How do you hold on to a surface that is both greasy and charged? That is the problem posed by our target, a yeast protein of the demethylmenaquinone methyltransferase family. Its helices and neighbouring loops display hydrophobic side chains among acids and lysines, and covering one kind means meeting the other.

Here is the target: MAPLVPKQLSTKEVIKFLSAYTACDVSDALNQQGIVHGGLIPNLVNRSPVLNQASAVGKAYTVLYALKSDPRPAVKQSYIDEVPEDAIVVLGLPLELQLATAPYQRVTNALYGGLMSTRARYRKANGSVILGNIRDLDEHNELKYPVWSYGVGTTANGPVAKVVGINVPLEIKVTSSDPKKDEEILKINPGDYIVADKNGVVKIEDNEKLGEVLDYIPKRVEADTNVSKDIKDGKPAAESQKYWRGKI

And here is our starting nanobody: EVQLVESGGGLVQPGGSLRLSCAASGFLFKFYVMSWVRQAPGKGLEWVATILPPPSKTDYVDSVQGRFTISRDNAKKSLYLQMNSLRAEDTAVYYCARVRVSFWRSAGGFEKRGQGTLVTVSS

Predicted structure:
Amino acid sequence: MAPLVPKQLSTKEVIKFLSAYTACDVSDALNQQGIVHGGLIPNLVNRSPVLNQASAVGKAYTVLYALKSDPRPAVKQSYIDEVPEDAIVVLGLPLELQLATAPYQRVTNALYGGLMSTRARYRKANGSVILGNIRDLDEHNELKYPVWSYGVGTTANGPVAKVVGINVPLEIKVTSSDPKKDEEILKINPGDYIVADKNGVVKIEDNEKLGEVLDYIPKRVEADTNVSKDIKDGKPAAESQKYWRGKI
Amino acid sequence: EVQLVESGGGLVQPGGSLRLSCAASGFLFKFYVMSWVRQAPGKGLEWVATILPPPSKTDYVDSVQGRFTISRDNAKKSLYLQMNSLRAEDTAVYYCARVRVSFWRSAGGFEKRGQGTLVTVSS
Repeated sequence: MAPLVPKQLSTKEVIKFLSAYTACDVSDALNQQGIVHGGLIPNLVNRSPVLNQASAVGKAYTVLYALKSDPRPAVKQSYIDEVPEDAIVVLGLPLELQLATAPYQRVTNALYGGLMSTRARYRKANGSVILGNIRDLDEHNELKYPVWSYGVGTTANGPVAKVVGINVPLEIKVTSSDPKKDEEILKINPGDYIVADKNGVVKIEDNEKLGEVLDYIPKRVEADTNVSKDIKDGKPAAESQKYWRGKI
Repeated sequence: EVQLVESGGGLVQPGGSLRLSCAASGFLFKFYVMSWVRQAPGKGLEWVATILPPPSKTDYVDSVQGRFTISRDNAKKSLYLQMNSLRAEDTAVYYCARVRVSFWRSAGGFEKRGQGTLVTVSS
């Protein structure tokens, strides 16, 4: 009668579901799957805060910039004209332009500006994540188009940088919790789900464990809501957390 | 503990309308994906409609698309199904269900289900 094998969720179904939760909720589910850093893409700040906007959720449409001197050929097509509906645009730089761990990198010029957000919104992208600087802050805000970035900068990138890849993996040097490592490499693949809100930006791989991640989220949120209620009633936090989280 | 109680079924003529209700208790309703499923006499369970937590996006089986509307009131912990333009083939026991996210388009993917309410569409 019932299906014996789980149905694979469509991209739109996953986006609809994730839009109901916070980036923190997603990180908690990823922790449960053994992903220690909870999928966090660190050091990103929302640069286009719109009142009452809860989150931006979509699939990563990745774009790799490089210096004009890079031997890779410039991509002929404008990346922004090819953005799919429901995408999260993700712009990054190659490892050789990263001075240390995020957010330190060589290109001060803005990788992204208001015209790019104008086009992305027209194409019904859900938001943009820039692993570098952006400009035109008022323009993003007026569009009500959400943008996250490491920083801001006034100068367009054209004099110094070019696009060398579209829908290619992006690699980022990030700090490591392992005291034996100075850094780790975080990879953002095209098609990763991105959940971004005021807490930050989290990625989820679209793989065979996705269903387990999604099934966990509401149960953990319910448990922690009950913990909060117990604490407000005067109960010890440790006991309350153990009790409710143990019922999941 | 977790309880789902359906109501609002009855006898209706083809082309008529009914509104089903489901009262939920024993869990934090607003965090869960909820569905209606139905079972026609002598048939297996069929998924009808699903509604997500806020922003409460919805999905429907093709045979009811445009005729049925699923909704929820999280403050009242209630799930609803507005059924318009009813047809004889809509005759079934309708169940309110809390469902696993990975199975929301499945009649068999529910975690909990109510006891059902009978809808009979007959001239």

Every structure and binding effect here is computed, not measured. Residues are numbered sequentially along each chain, not by an antibody scheme. We rank each mutant against the current lead, initially this nanobody.

## Mutant 1: positions 54, 103 and 110

We change proline 54 to asparagine in CDR2, with phenylalanine 103 to leucine and phenylalanine 110 to isoleucine in CDR3. This variant is a stronger predicted binder than the start.

Position 54 gives up a glancing contact with the target's Ala20, position 103 stops resting on its Pro6, and position 110 has no lasting partner either way. These contacts don't explain the gain, and we can't credit any one mutation. All three go forward.

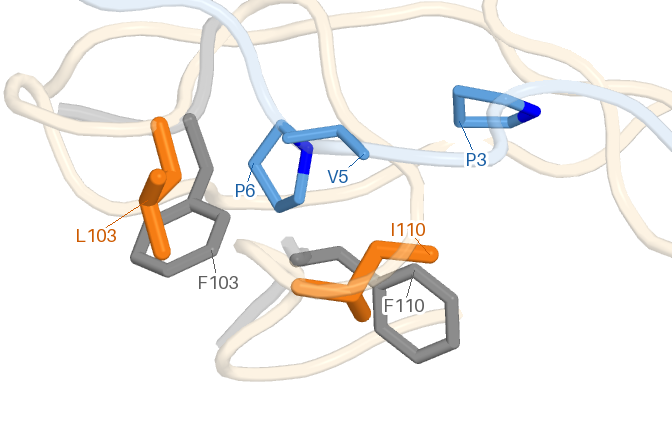
Phenylalanine 103 to leucine and phenylalanine 110 to isoleucine, with old side chains gray, new ones orange, and the target's Pro3, Val5 and Pro6 blue. Each close-up shows one of several predicted models, with close polar atoms joined by dashes; some don't hold up in repeat predictions, and the text doesn't count them.

## Mutant 2: position 101

Now take valine 101 to isoleucine, in CDR3. Predicted binding goes down.

Valine sits against the target's Phe17 and Leu214, while its backbone hydrogen-bonds to Asp215. Isoleucine keeps all that and also reaches Leu9. So added contact need not help, and perhaps the extra carbon crowds this hydrophobic patch. We keep valine.

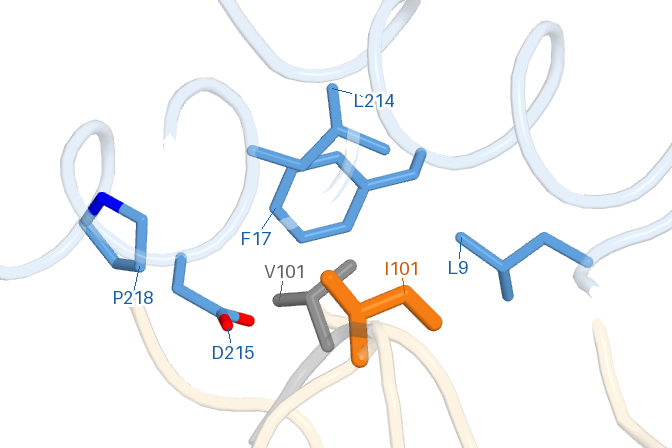
Valine 101 to isoleucine, beside the target's Leu9, Phe17, Leu214 and Asp215.

## Mutant 3: position 100

Next door, we change arginine 100 to asparagine. Binding to the target is impaired in the prediction.

Both side chains lie against the target's Asp215, but only arginine forms a salt bridge with it. Asparagine is shorter and neutral, so the lost charge pair is the likely cost. Arginine stays.

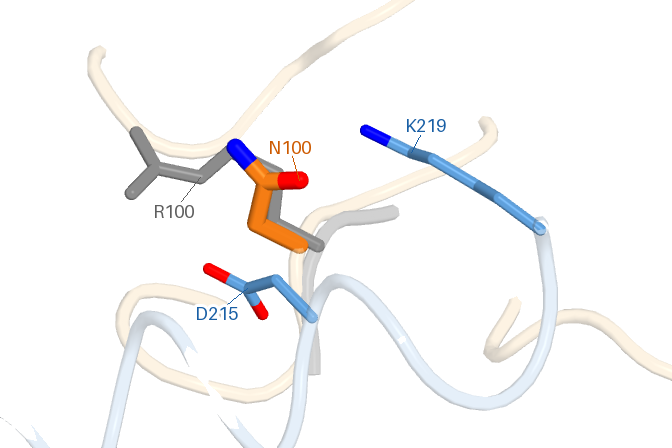
Arginine 100 to asparagine, with the target's Asp215 and Lys219.

## Mutant 4: positions 27, 32 and 57

Here we combine phenylalanine 27 to tyrosine and tyrosine 32 to asparagine, in CDR1, with lysine 57 to glutamate in CDR2. This mutant is expected to bind more weakly than the current lead.

Position 27 only grazes the target's Glu222 in either form. The binder's Tyr32 lies along Pro218, Lys219 and Glu222 and hydrogen-bonds to that glutamate, whereas asparagine hardly reaches this helix. That loss may outweigh the new salt bridge from Glu57 to the target's Lys16, though the effects aren't separated. We keep none of them.

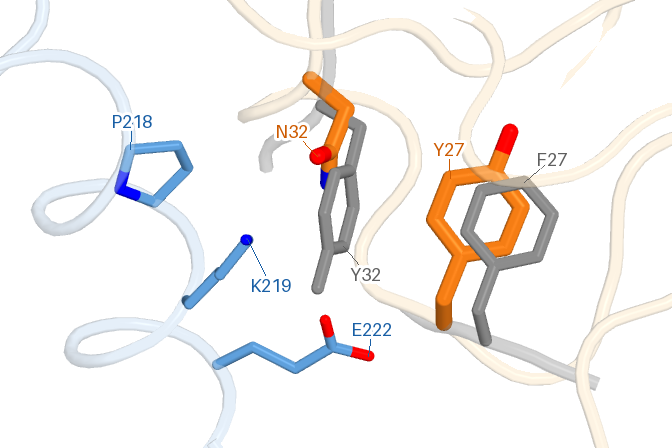
Tyrosine 32 to asparagine and phenylalanine 27 to tyrosine, near the target's Pro218, Lys219 and Glu222.

## Mutant 5: position 101

What happens with valine 101 to tryptophan? Computed binding falls sharply.

Tryptophan retains valine's contacts and adds the target's Glu13. Elsewhere, though, the binder's Tyr32 comes off Pro218 and its Trp104 comes off Leu9. I read this as a bulky ring displacing other parts of the interface, which fits the smaller penalty for isoleucine. Valine remains.

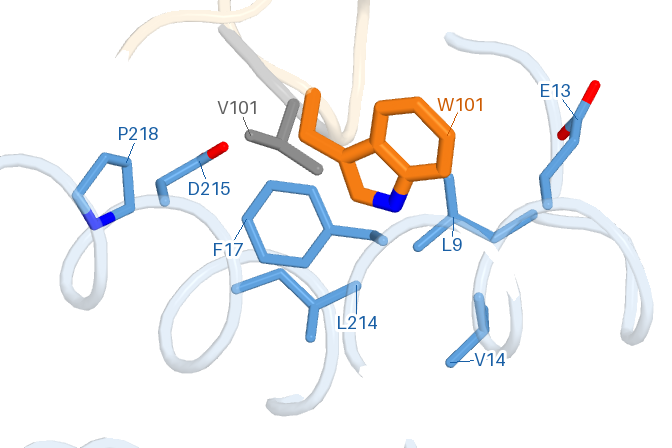
Valine 101 to tryptophan, among the target's Leu9, Glu13, Phe17 and Leu214.

## Mutant 6: position 57

Back in CDR2, we change lysine 57 to valine. Modelled binding is improved.

Either residue rests against the target's Lys16, but valine does so without bringing one positive charge up to another, which plausibly helps. Meanwhile the binder's Asp59 is no longer close to the like-charged Glu13, and its Val101 picks up Leu9, although a few other contacts lapse. This becomes the current lead.

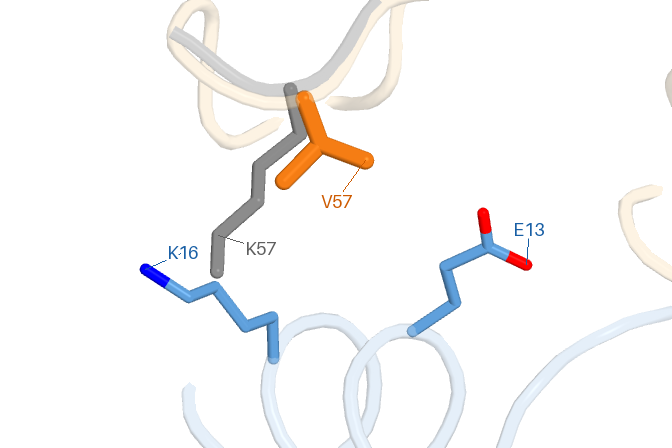
Lysine 57 to valine, with the old binder overlaid on the new pose, beside the target's Glu13 and Lys16.

## Mutant 7: positions 33, 104 and 105

Next come valine 33 to leucine in CDR1, and tryptophan 104 to arginine and arginine 105 to tyrosine in CDR3. This variant is a far weaker predicted binder than the current lead.

Position 33 loses its faint touch on the target's Phe17. At 104, arginine keeps Leu9 and hydrogen-bonds to the backbone of Gln8, but leaves Glu13. At 105, tyrosine lies on Pro6 and Lys7 but cannot replace the salt bridge to Glu13. Abandoning that glutamate is a reasonable suspect, although no mutation is isolated. The lead is unchanged.

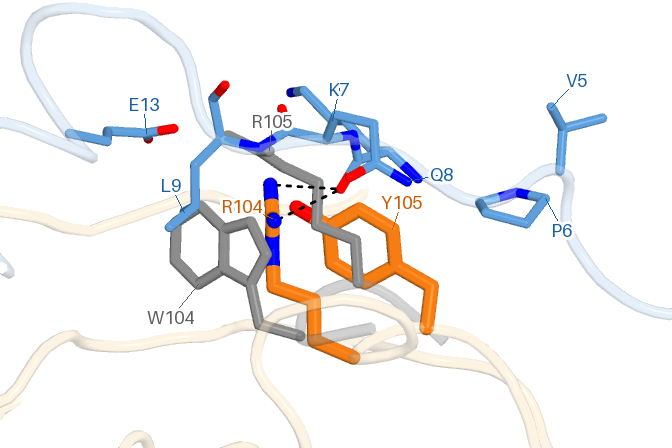
Arginine 105 to tyrosine and tryptophan 104 to arginine, with the target's Val5 through Leu9 and Glu13.

## Mutant 8: position 101

Now consider valine 101 to leucine. Predicted binding drops.

Leucine still meets the target's Leu9, Phe17 and Leu214 and keeps the backbone hydrogen bond to Asp215. But it no longer nestles against that aspartate, and the binder's Trp104 loses Leu9. Isoleucine, tryptophan and leucine are all larger than valine, which suggests that space here is limited. We stay with valine.

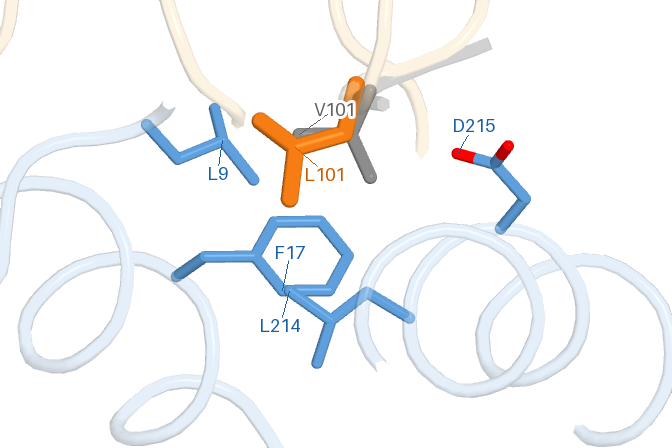
Valine 101 to leucine, against the target's Leu9, Phe17, Leu214 and Asp215.

## Mutant 9: position 31

In CDR1, we change phenylalanine 31 to lysine. Binding is predicted to improve.

Like the ring, lysine lies against the target's Tyr21 and Val221, and the backbone hydrogen bond to Tyr21 survives. It also adds a hydrogen bond to the backbone of Ala20. A long hydrocarbon stem with a polar tip can do both jobs, which may explain the gain. We carry Lys31 forward.

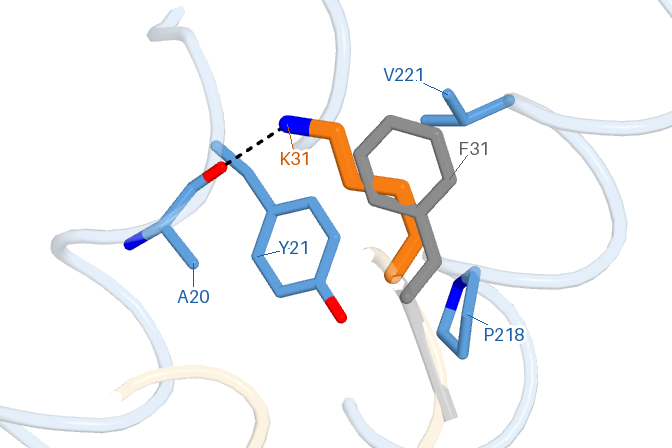
Phenylalanine 31 to lysine, beside the target's Ala20, Tyr21 and Val221.

## Mutant 10: positions 33, 100 and 105

This time we have valine 33 to methionine, arginine 100 to histidine and arginine 105 to tyrosine. The mutant is computed to be a much weaker binder than the current lead.

Methionine leaves the target's Phe17, and the CDR3 salt bridges to Asp215 and Glu13 disappear. The new tyrosine hydrogen-bonds to the target's backbone from Val5 to Lys7, apparently without making up the difference. That agrees with the earlier cost of replacing Arg100, but we can't apportion the blame. Nothing carries over.

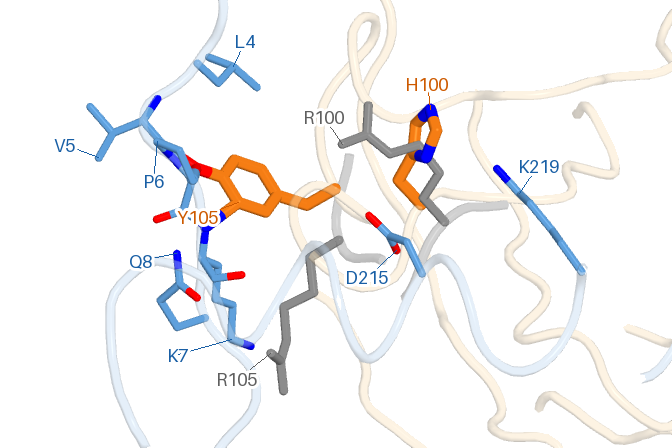
Arginine 105 to tyrosine and arginine 100 to histidine, with the target's Val5, Pro6, Lys7, Asp215 and Lys219.

## Mutant 11: position 110

What about isoleucine 110 to valine? Expected binding stays put.

Neither side chain makes lasting contact with the target, so trimming a carbon from this part of CDR3 presumably matters little. We retain isoleucine.

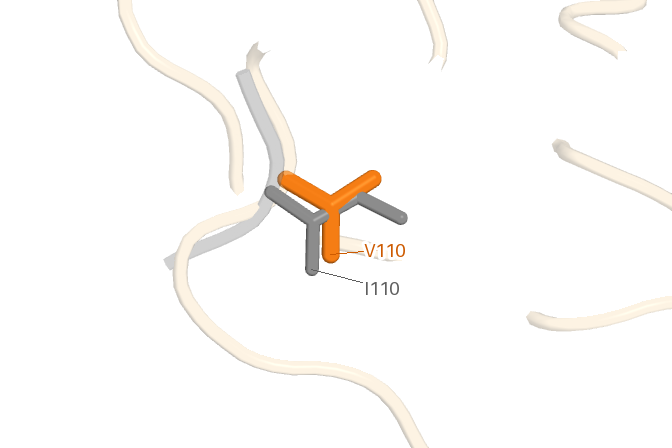
Isoleucine 110 to valine, with no target residue near enough to draw.

## Mutant 12: position 106

Also in CDR3, we change serine 106 to isoleucine. Binding is essentially preserved in the model.

Both residues lean on the target's Pro6, so the larger, greasier one finds no new partner. Elsewhere, the binder's Lys31 loses its packing against Tyr21, with no clear net effect. Serine stays.

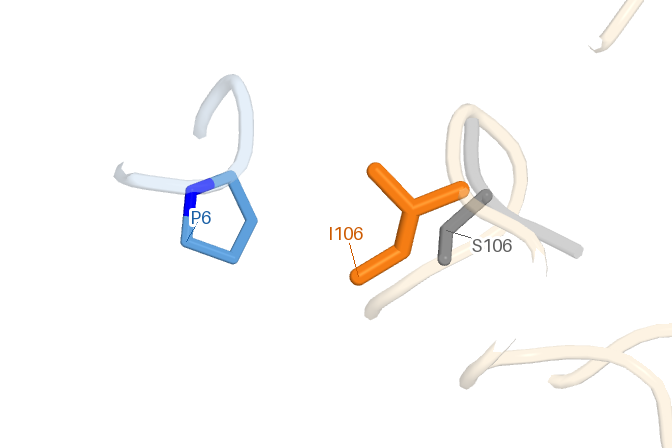
Serine 106 to isoleucine, next to the target's Pro6.

## Mutant 13: position 31

Now we change lysine 31 to tyrosine. This variant is a weaker predicted binder than the current lead.

Tyrosine keeps the contacts with the target's Tyr21 and Val221 but lacks the hydrogen bond to Ala20, and the binder's Leu52 slips off Phe17. Phenylalanine lacked those same interactions, so either may underlie the preference for lysine, which we keep.

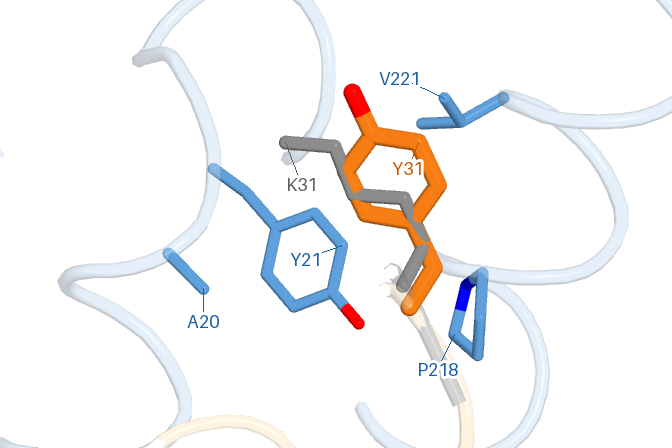
Lysine 31 to tyrosine, near the target's Ala20, Tyr21 and Val221.

## Mutant 14: positions 32, 53 and 54

We pair tyrosine 32 to methionine with two CDR2 mutations, proline 53 to methionine and asparagine 54 to glutamine. Computed binding stays about level.

Met32 still covers the target's Pro218 and Glu222, but Lys219 is released, and hydrogen bonds to Glu222 go from both this position and the binder's Leu28. In exchange, Met53 reaches Ala20 as well as Phe17, and Gln54 turns a light touch on Lys16 into packing and a hydrogen bond to its backbone. Gains and losses may cancel. The current lead stands.

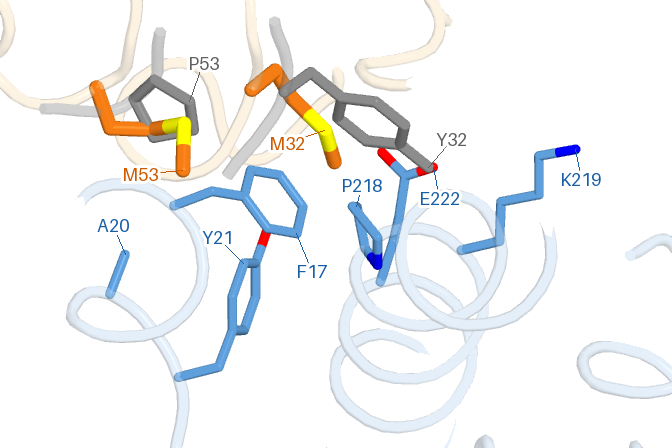
Tyrosine 32 to methionine and proline 53 to methionine, with the target's Phe17, Ala20, Pro218 and Glu222.

## Mutant 15: positions 28, 31 and 57

Take leucine 28 to arginine, in CDR1, together with lysine 31 to tyrosine and valine 57 to aspartate. Predicted binding is impaired.

Arginine keeps the backbone hydrogen bond to the target's Glu222 and trades Val221 for Thr225 and Asn226. Tyrosine hydrogen-bonds to Thr225 but gives up Ala20. Aspartate meets Lys16 without forming a salt bridge, and the binder's Asp59 again approaches Glu13. Tyr31 was unfavorable alone, so it probably contributes here. We set this mutant aside.

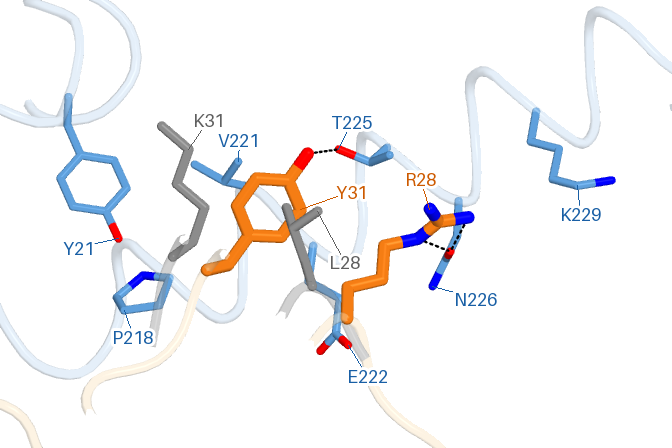
Lysine 31 to tyrosine and leucine 28 to arginine, with the target's Tyr21, Val221, Glu222, Thr225 and Asn226.

## What this target asks of a binder

The best design is mutant 9, predicted to bind far better than the start. It carries Lys31, Asn54, Val57, Leu103 and Ile110.

Here is its sequence: EVQLVESGGGLVQPGGSLRLSCAASGFLFKKYVMSWVRQAPGKGLEWVATILPNPSVTDYVDSVQGRFTISRDNAKKSLYLQMNSLRAEDTAVYYCARVRVSLWRSAGGIEKRGQGTLVTVSS

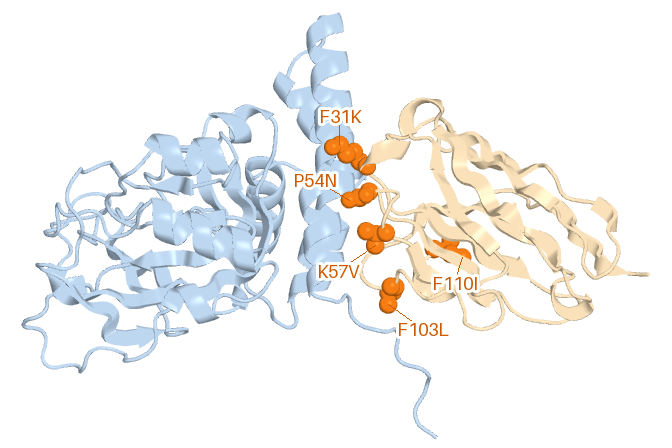
The final complex, with the target pale blue, the binder pale orange, and side chains that differ from the start as orange spheres.

In this confidently modelled interface, CDR3 joins the greasy and charged parts of the site. The predictions favor a compact valine at 101, against the target's Leu9, Phe17 and Leu214, and arginine at 100, paired with Asp215. The binder's Ser102 hydrogen-bonds to that same aspartate and its Glu111 pairs with Lys219, though neither is varied here. Keeping Trp104 and Arg105 against the target's Glu13 also looks favorable, on the evidence of combined mutations only.

In the other loops, the predictions favor lysine at 31, which both packs and reaches the target's backbone, and neutral valine over lysine at 57. Position 32 probably needs enough length to cover the target's Pro218 and Glu222. The things to avoid, on these predictions, are extra bulk at 101, phenylalanine or tyrosine at 31, and giving up the arginine salt bridges.